Q: The target is a thioredoxin family protein from Mycoplasma sp. Ms02.

Target sequence: MIKEANEINVDVELSTGRKVLVFYANWCGNCNMYKPVLEEYSAKSGVDVIRANIDTEKELVKQFEVQSIPATFIFENGRRVKNFLGYKPLSELETLNPVEACDICNLAIECYCKQC

Starting minibinder sequence: SSLMERIVAAIRRILRRNGLDSEEARRVLERNLEEHRRKGGKGEEADIRKLIRELRKLLRRNPEVFIEILRAVLEYM

A: All structures and effects described here come from computation, not from experiment.

Q: What does R49Y+F66Y+I67T+L74F do to the binder?

A: The calculation strongly disfavors it. In the parent sequence, Arg49 on helix 3 forms salt bridges with target Glu7 and Glu57, while Phe66, Ile67 and Leu74 on helix 4 cover the target's stretch from Ile8 to Ser15. The variant has no reliable pose. Removing a positive charge while reshaping that hydrophobic face may be responsible, but no single mutation can be blamed.

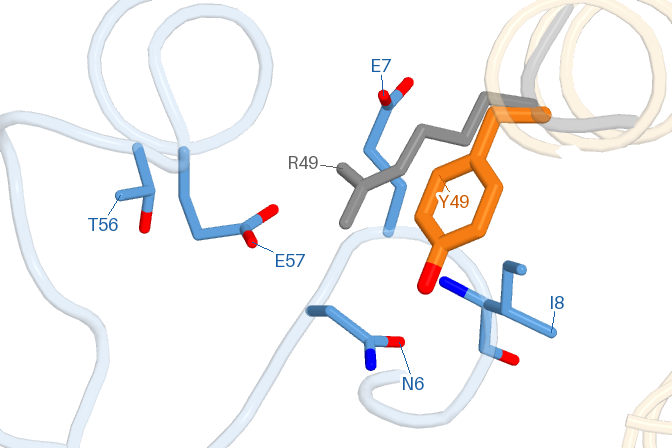
R49Y on the parent's pose near target Glu7, Ile8 and Glu57, with the old side chain gray, the new one orange and target residues blue. Each close-up shows one of several predicted models, with close polar atoms joined by dashes; the description keeps to bonds found in a majority of the models.

Q: What about E23P+E68R?

A: The calculation is indifferent to it. Neither position 23 on helix 2 nor position 68 on helix 4 holds a steady contact with the target, before or after, which probably explains why a proline and a charge reversal are tolerated.

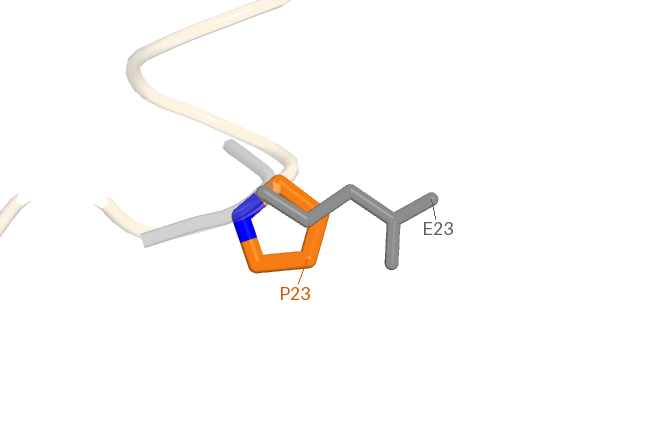
E23P, with no target residue close enough to be drawn.

Q: How does R49W+I52F+R53M+R71E fare?

A: It is heavily disfavored, and its placement becomes uncertain. The parent's Arg49 and Arg53 both pair with target Glu7, Ile52 grazes that residue, and Arg71 rests on target Val12. Removing these arginines and adding a glutamate probably suits such an acidic surface poorly.

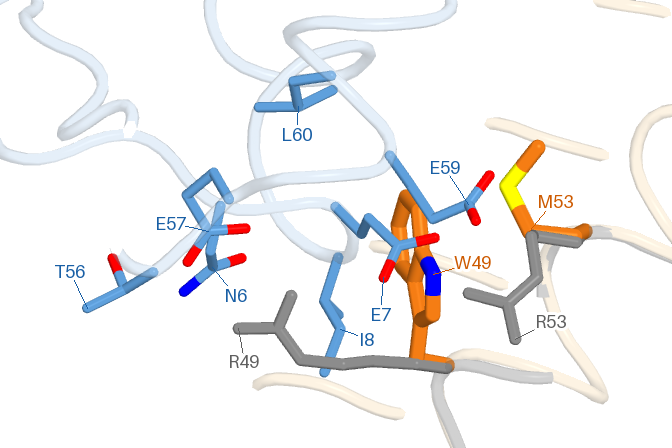
R49W and R53M on the parent's pose, near target Glu7, Glu57 and Glu59.

Q: And I11T+P63R?

A: This variant is favored by the calculation and becomes the parent sequence. Pro63 on helix 4 has no steady contact, whereas Arg63 forms a salt bridge with target Asp11 and lies against target Ala108. Binder Ile52 also settles onto target Ile8. Position 11 on helix 1 makes no lasting contact as either residue. The new charge pair is a plausible cause, though the mutations are not tested separately.

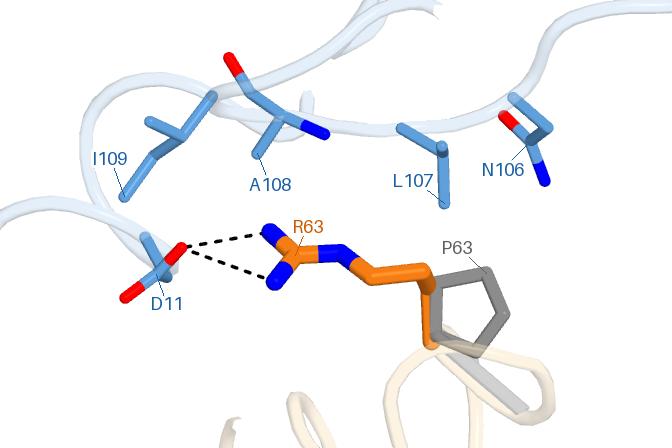
P63R near target Asp11 and Ala108, with the old binder laid onto the new pose.

Q: What happens with R56F+E64A+L70F+L74Q?

A: It is strongly disfavored. In the parent, Arg56 pairs with target Asp11 and hydrogen-bonds to the backbone of Glu7, Leu70 and Leu74 share target Val12, and Glu64 has no stable partner. No dependable pose emerges for the variant, perhaps because it gives up a salt bridge and puts a polar amide on a hydrophobic patch.

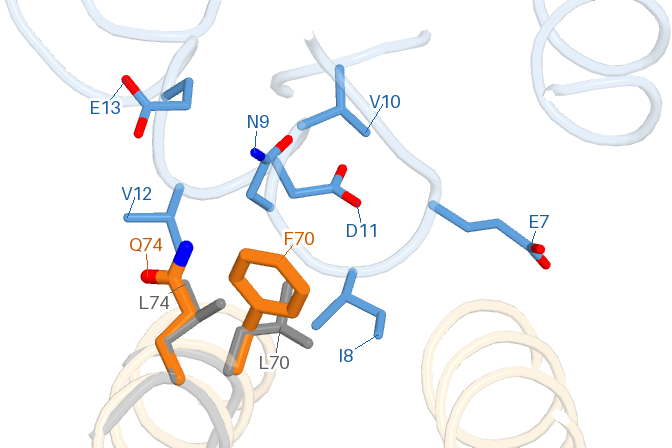
L70F and L74Q on the parent's pose, near target Ile8, Asn9, Asp11 and Val12.

Q: What is the result of R56K+E68R+L70M+M77Q?

A: The calculation favors it, so these mutations are carried forward. Lys56 keeps the salt bridge to target Asp11 and trades the Glu7 backbone bond for a hydrogen bond to target Gln63. Flexible Met70 lies on target Ile8, where leucine lay on Asp11 and Val12. Gln77, at the binder's tip, retains the Ile8 contact, and Arg68 has no steady partner. Meanwhile, binder Arg49 leaves Ile8 and Ile67 leaves Val12. The gain may come from this repacking, but it belongs to the set as a whole.

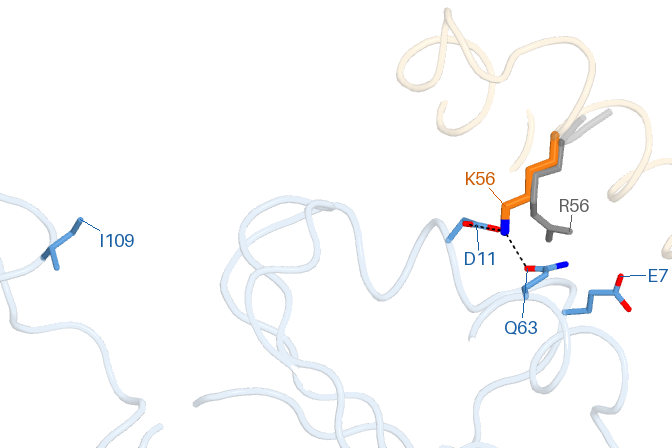
R56K near target Glu7, Asp11 and Gln63.

Q: What does I52K+R71P give?

A: A strongly disfavored variant with no trustworthy pose. The parent's Ile52 sits against target Ile8, and its Arg71 lies on Val12 and hydrogen-bonds to Ser15. Lysine brings a charge to a hydrophobic contact, and proline may distort helix 4, so either could be at fault.

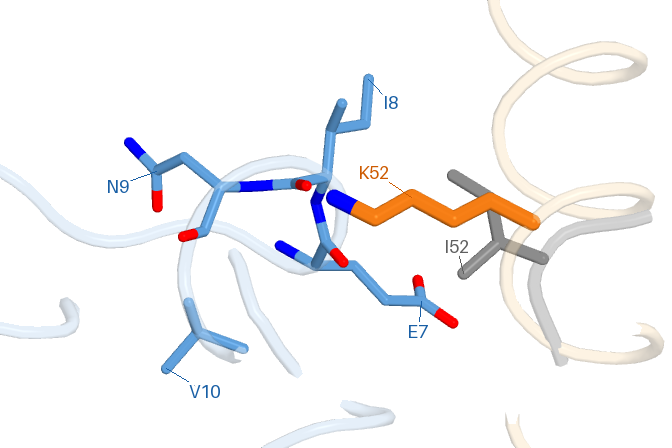
I52K on the parent's pose, near target Glu7 and Ile8.

Q: How about D47A+K56R?

A: It is neither favored nor disfavored. Position 47 on helix 3 has no regular partner either way. Arg56 preserves the salt bridge with target Asp11 but lacks lysine's hydrogen bond to target Gln63, which suggests that this bond is dispensable.

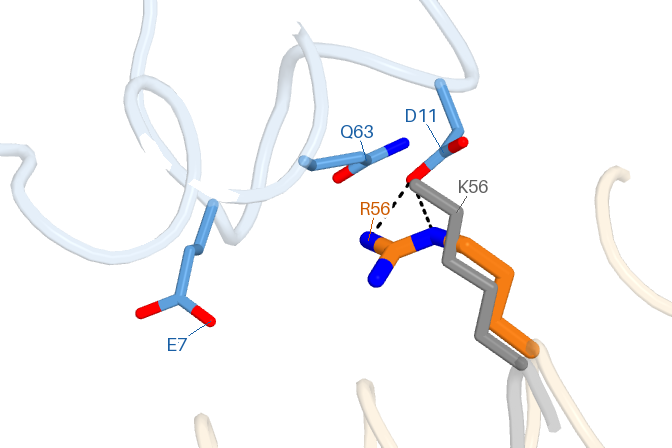
K56R beside target Glu7, Asp11 and Gln63.

Q: And R49E+K56I+R63M+F66K?

A: The calculation disfavors it by a wide margin and cannot place it with confidence. The parent's Lys56, Arg63 and Phe66 all meet target Asp11, and the new Lys66 apparently cannot make up for replacing them. Glu49 would also face target Glu7 and Glu57, probably turning attraction into repulsion.

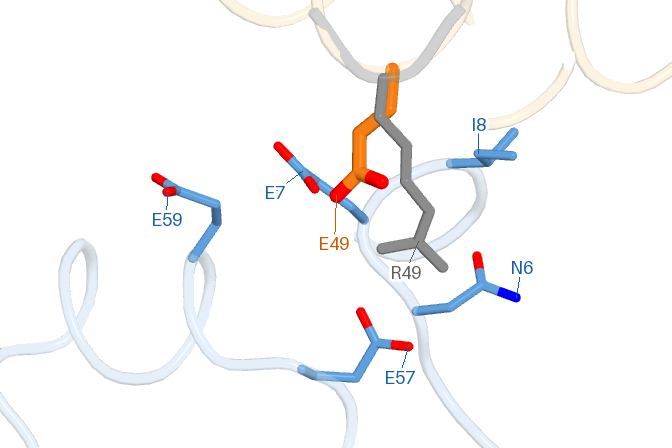
R49E on the parent's pose, near target Glu7, Glu57 and Glu59.

Q: What does E23P+K56R change?

A: The outcome is essentially unchanged. Pro23 makes no steady contact, and Arg56 again pairs with target Asp11 without bonding to Gln63. Either basic residue seems to serve at position 56.

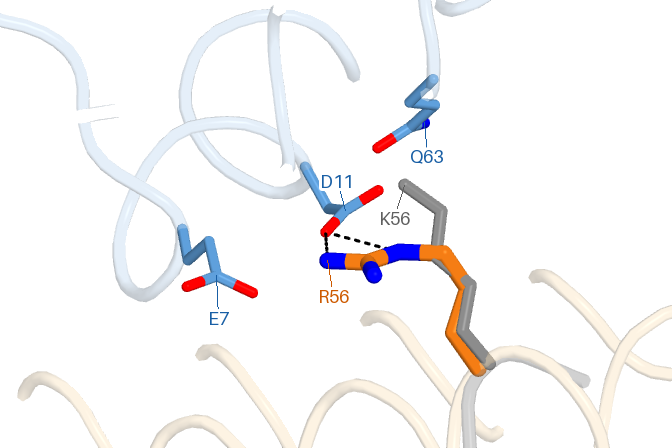
K56R with target Glu7, Asp11 and Gln63.

Q: What about E45D+R49E+I67F+L74I?

A: This is strongly disfavored, with no convincing pose. The parent's Glu45 only brushes target Ile8, but Ile67 lies against Asp11 and Ser15, and Leu74 fits among Ile8, Asn9 and Val12. A bulky ring and a β-branched side chain may fit those sites poorly, though the charge reversal at 49 could be enough by itself.

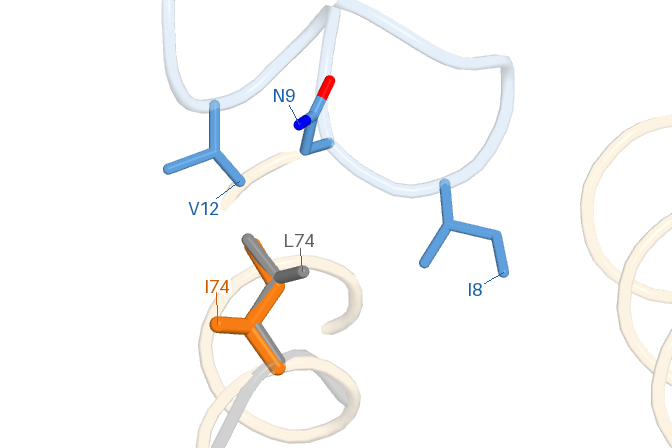
L74I on the parent's pose, near target Ile8, Asn9 and Val12.

Q: How does E45W+I52M do?

A: The calculation weighs heavily against it. Trp45 gains real contact with target Ile8, while Met52 only skims the residue that isoleucine rested on. Binder Arg49 also picks up Ile8 but loses its salt bridge to target Glu57. The added packing may not repay those losses.

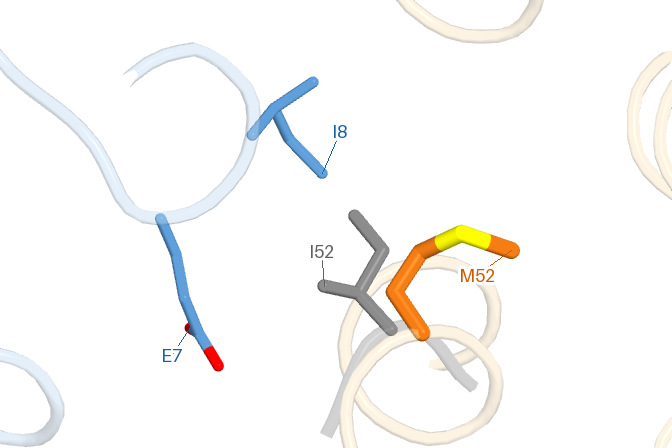
I52M near target Glu7 and Ile8.

Q: And R49S+R63N?

A: It is strongly disfavored. Short, neutral Ser49 offers only a hydrogen bond to target Glu7, in place of arginine's packing and its salt bridges to Glu7 and Glu57. Asn63 loses the pairing with target Asp11. The reduced positive charge is a likely cause, although the share of each position is unclear.

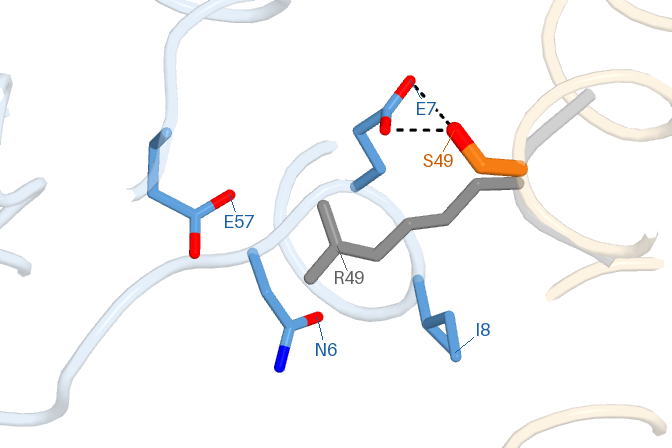
R49S near target Glu7, Ile8 and Glu57.

Q: What comes of R49K+Q77Y?

A: The calculation rates it level with the parent. Lys49 lies along target Glu7 and Ile8 without arginine's salt bridges, and Tyr77 keeps the Ile8 contact. A long, positive side chain at 49 may therefore suffice without fixed pairing, unless the tyrosine is offsetting a loss.

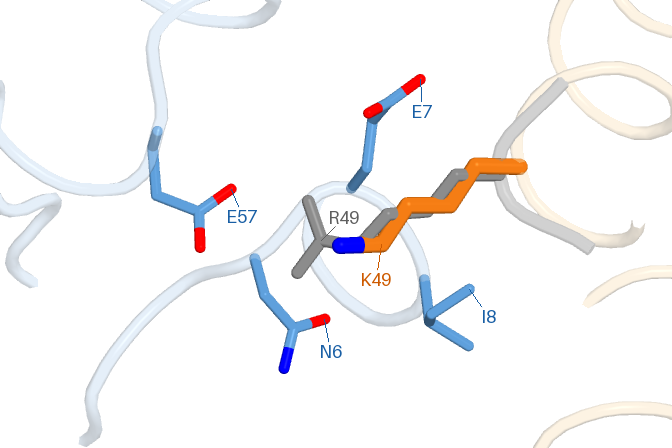
R49K near target Glu7, Ile8 and Glu57.

Q: What about R49P+R71M?

A: That pair is heavily disfavored. Pro49 makes only glancing contact with target Glu7 and Ile8, and binder Arg53 stops packing against Glu7. Met71 still covers target Val12 but loses the hydrogen bond to Ser15. Lost charge and a proline within helix 3 may both contribute.

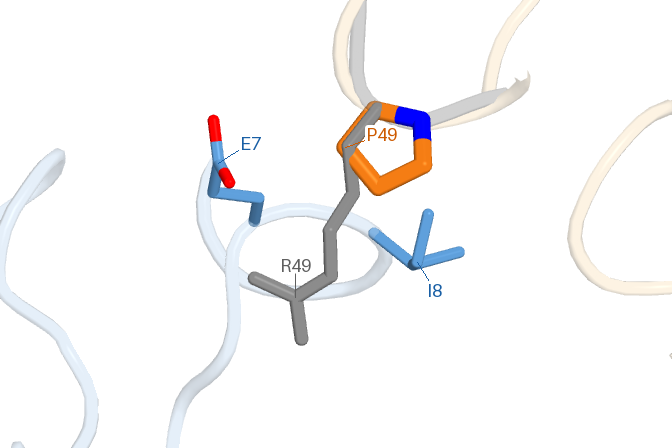
R49P near target Glu7 and Ile8, with the old binder laid onto the new pose.

Q: How does I52R+K56L+I67H+L74F fare?

A: It is strongly disfavored, and the pose is unresolved. Leu56 cannot form lysine's salt bridge to target Asp11. The other mutations put larger side chains where the parent's Ile52, Ile67 and Leu74 meet target Ile8, Ser15 and Val12, respectively, so crowding is also possible.

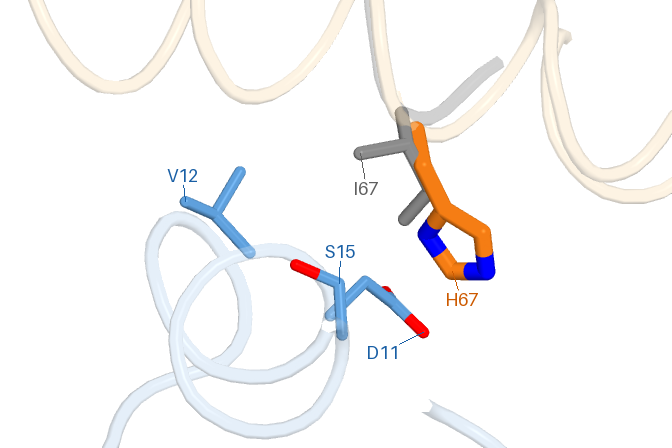
I67H on the parent's pose, near target Asp11, Val12 and Ser15.

Q: And E45L+R49Y+I52L+R71A?

A: The calculation puts it far below the parent. Tyr49 lies against target Glu7 and Ile8 but forms no salt bridge. Leu52 scarcely reaches Ile8, Leu45 loses touch with it, and Ala71 keeps only a faint contact with target Val12. Binder Arg53 also loses its packing on Glu7. The interface appears both looser and less well matched in charge.

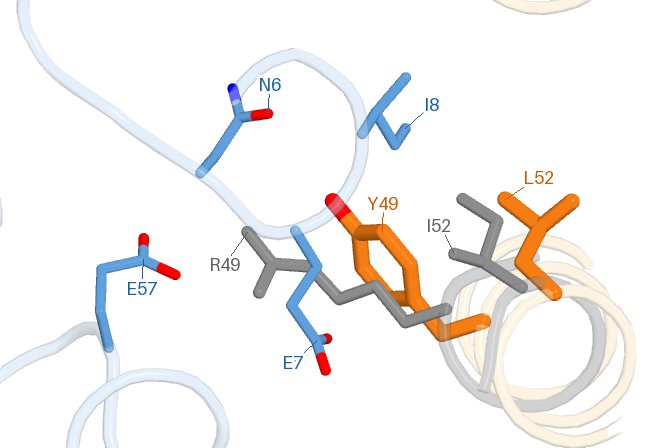
R49Y and I52L near target Glu7, Ile8 and Glu57.

Q: What does R49N+I52V+L74F+Q77L do?

A: It is strongly disfavored and yields no credible pose. Asn49 lacks the charge that pairs with target Glu7 and Glu57, and the other mutations all alter side chains surrounding target Ile8 in the parent. Their effects cannot be separated.

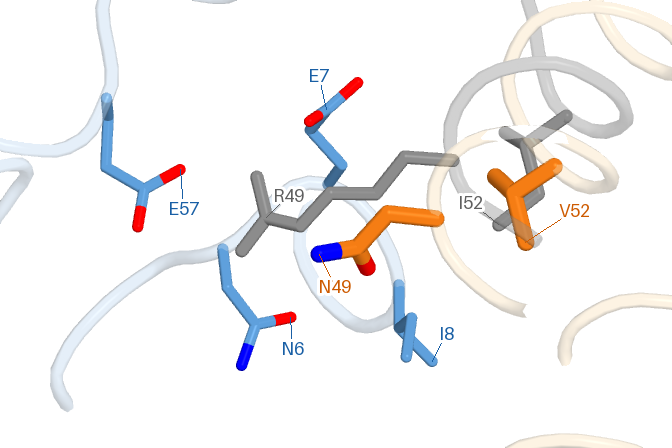
R49N and I52V near target Glu7, Ile8 and Glu57.

Q: What about I52V+R63A?

A: The calculation shows no real preference. The smaller Val52 only grazes target Glu7 and Ile8, binder Arg49 gains contact with Ile8, and Ala63 gives up the salt bridge to target Asp11. Arg63 thus looks dispensable here, perhaps because Lys56 can still serve Asp11. That points to position 49 as the likelier problem in R49S+R63N.

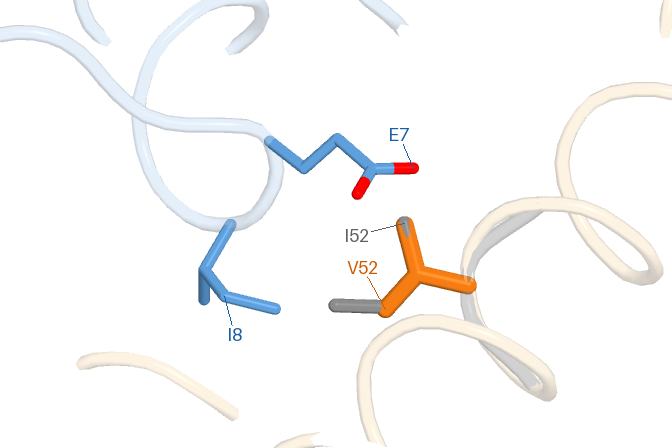
I52V near target Glu7 and Ile8, with the old binder laid onto the new pose.

Q: Which design comes out best overall?

A: The one carrying I11T+P63R and R56K+E68R+L70M+M77Q. It is strongly favored over the starting design, and its interface is predicted with confidence.

Final sequence: SSLMERIVAATRRILRRNGLDSEEARRVLERNLEEHRRKGGKGEEADIRKLIRELKKLLRRNREVFIRIMRAVLEYQ

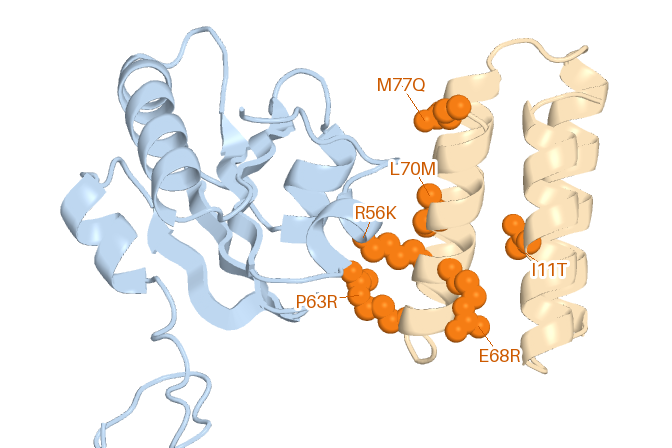
The final complex, with the target pale blue, the binder pale orange and side chains that differ from the start as orange spheres.

Q: What does this target want from a binder?

A: The predictions favor long, positive side chains on helix 3, facing the target's acidic residues. Arg49 pairs with target Glu7 and Glu57, Arg53 meets Glu7 and Glu59, and position 56 pairs with Asp11. Lysine or arginine appears acceptable at both 49 and 56, while Arg63 seems optional.

They also favor closely fitted packing around target Ile8 and Val12, supplied by binder Ile52, Met70 and Leu74, with Phe66 and Ile67 against target Asp11. Binder Arg71 combines packing on Val12 with a hydrogen bond to Ser15. Position 52 tolerates valine in one combination, and position 77 accepts glutamine or tyrosine.

The calculation disfavors variants with neutral or acidic residues at 49, hydrophobic residues at 56, bulky or charged residues at 52, or replacements for Ile67, Arg71 or Leu74, and it disfavors those with proline in the contacting helices. These changes always come with other mutations, so each warning is an inference from a pattern.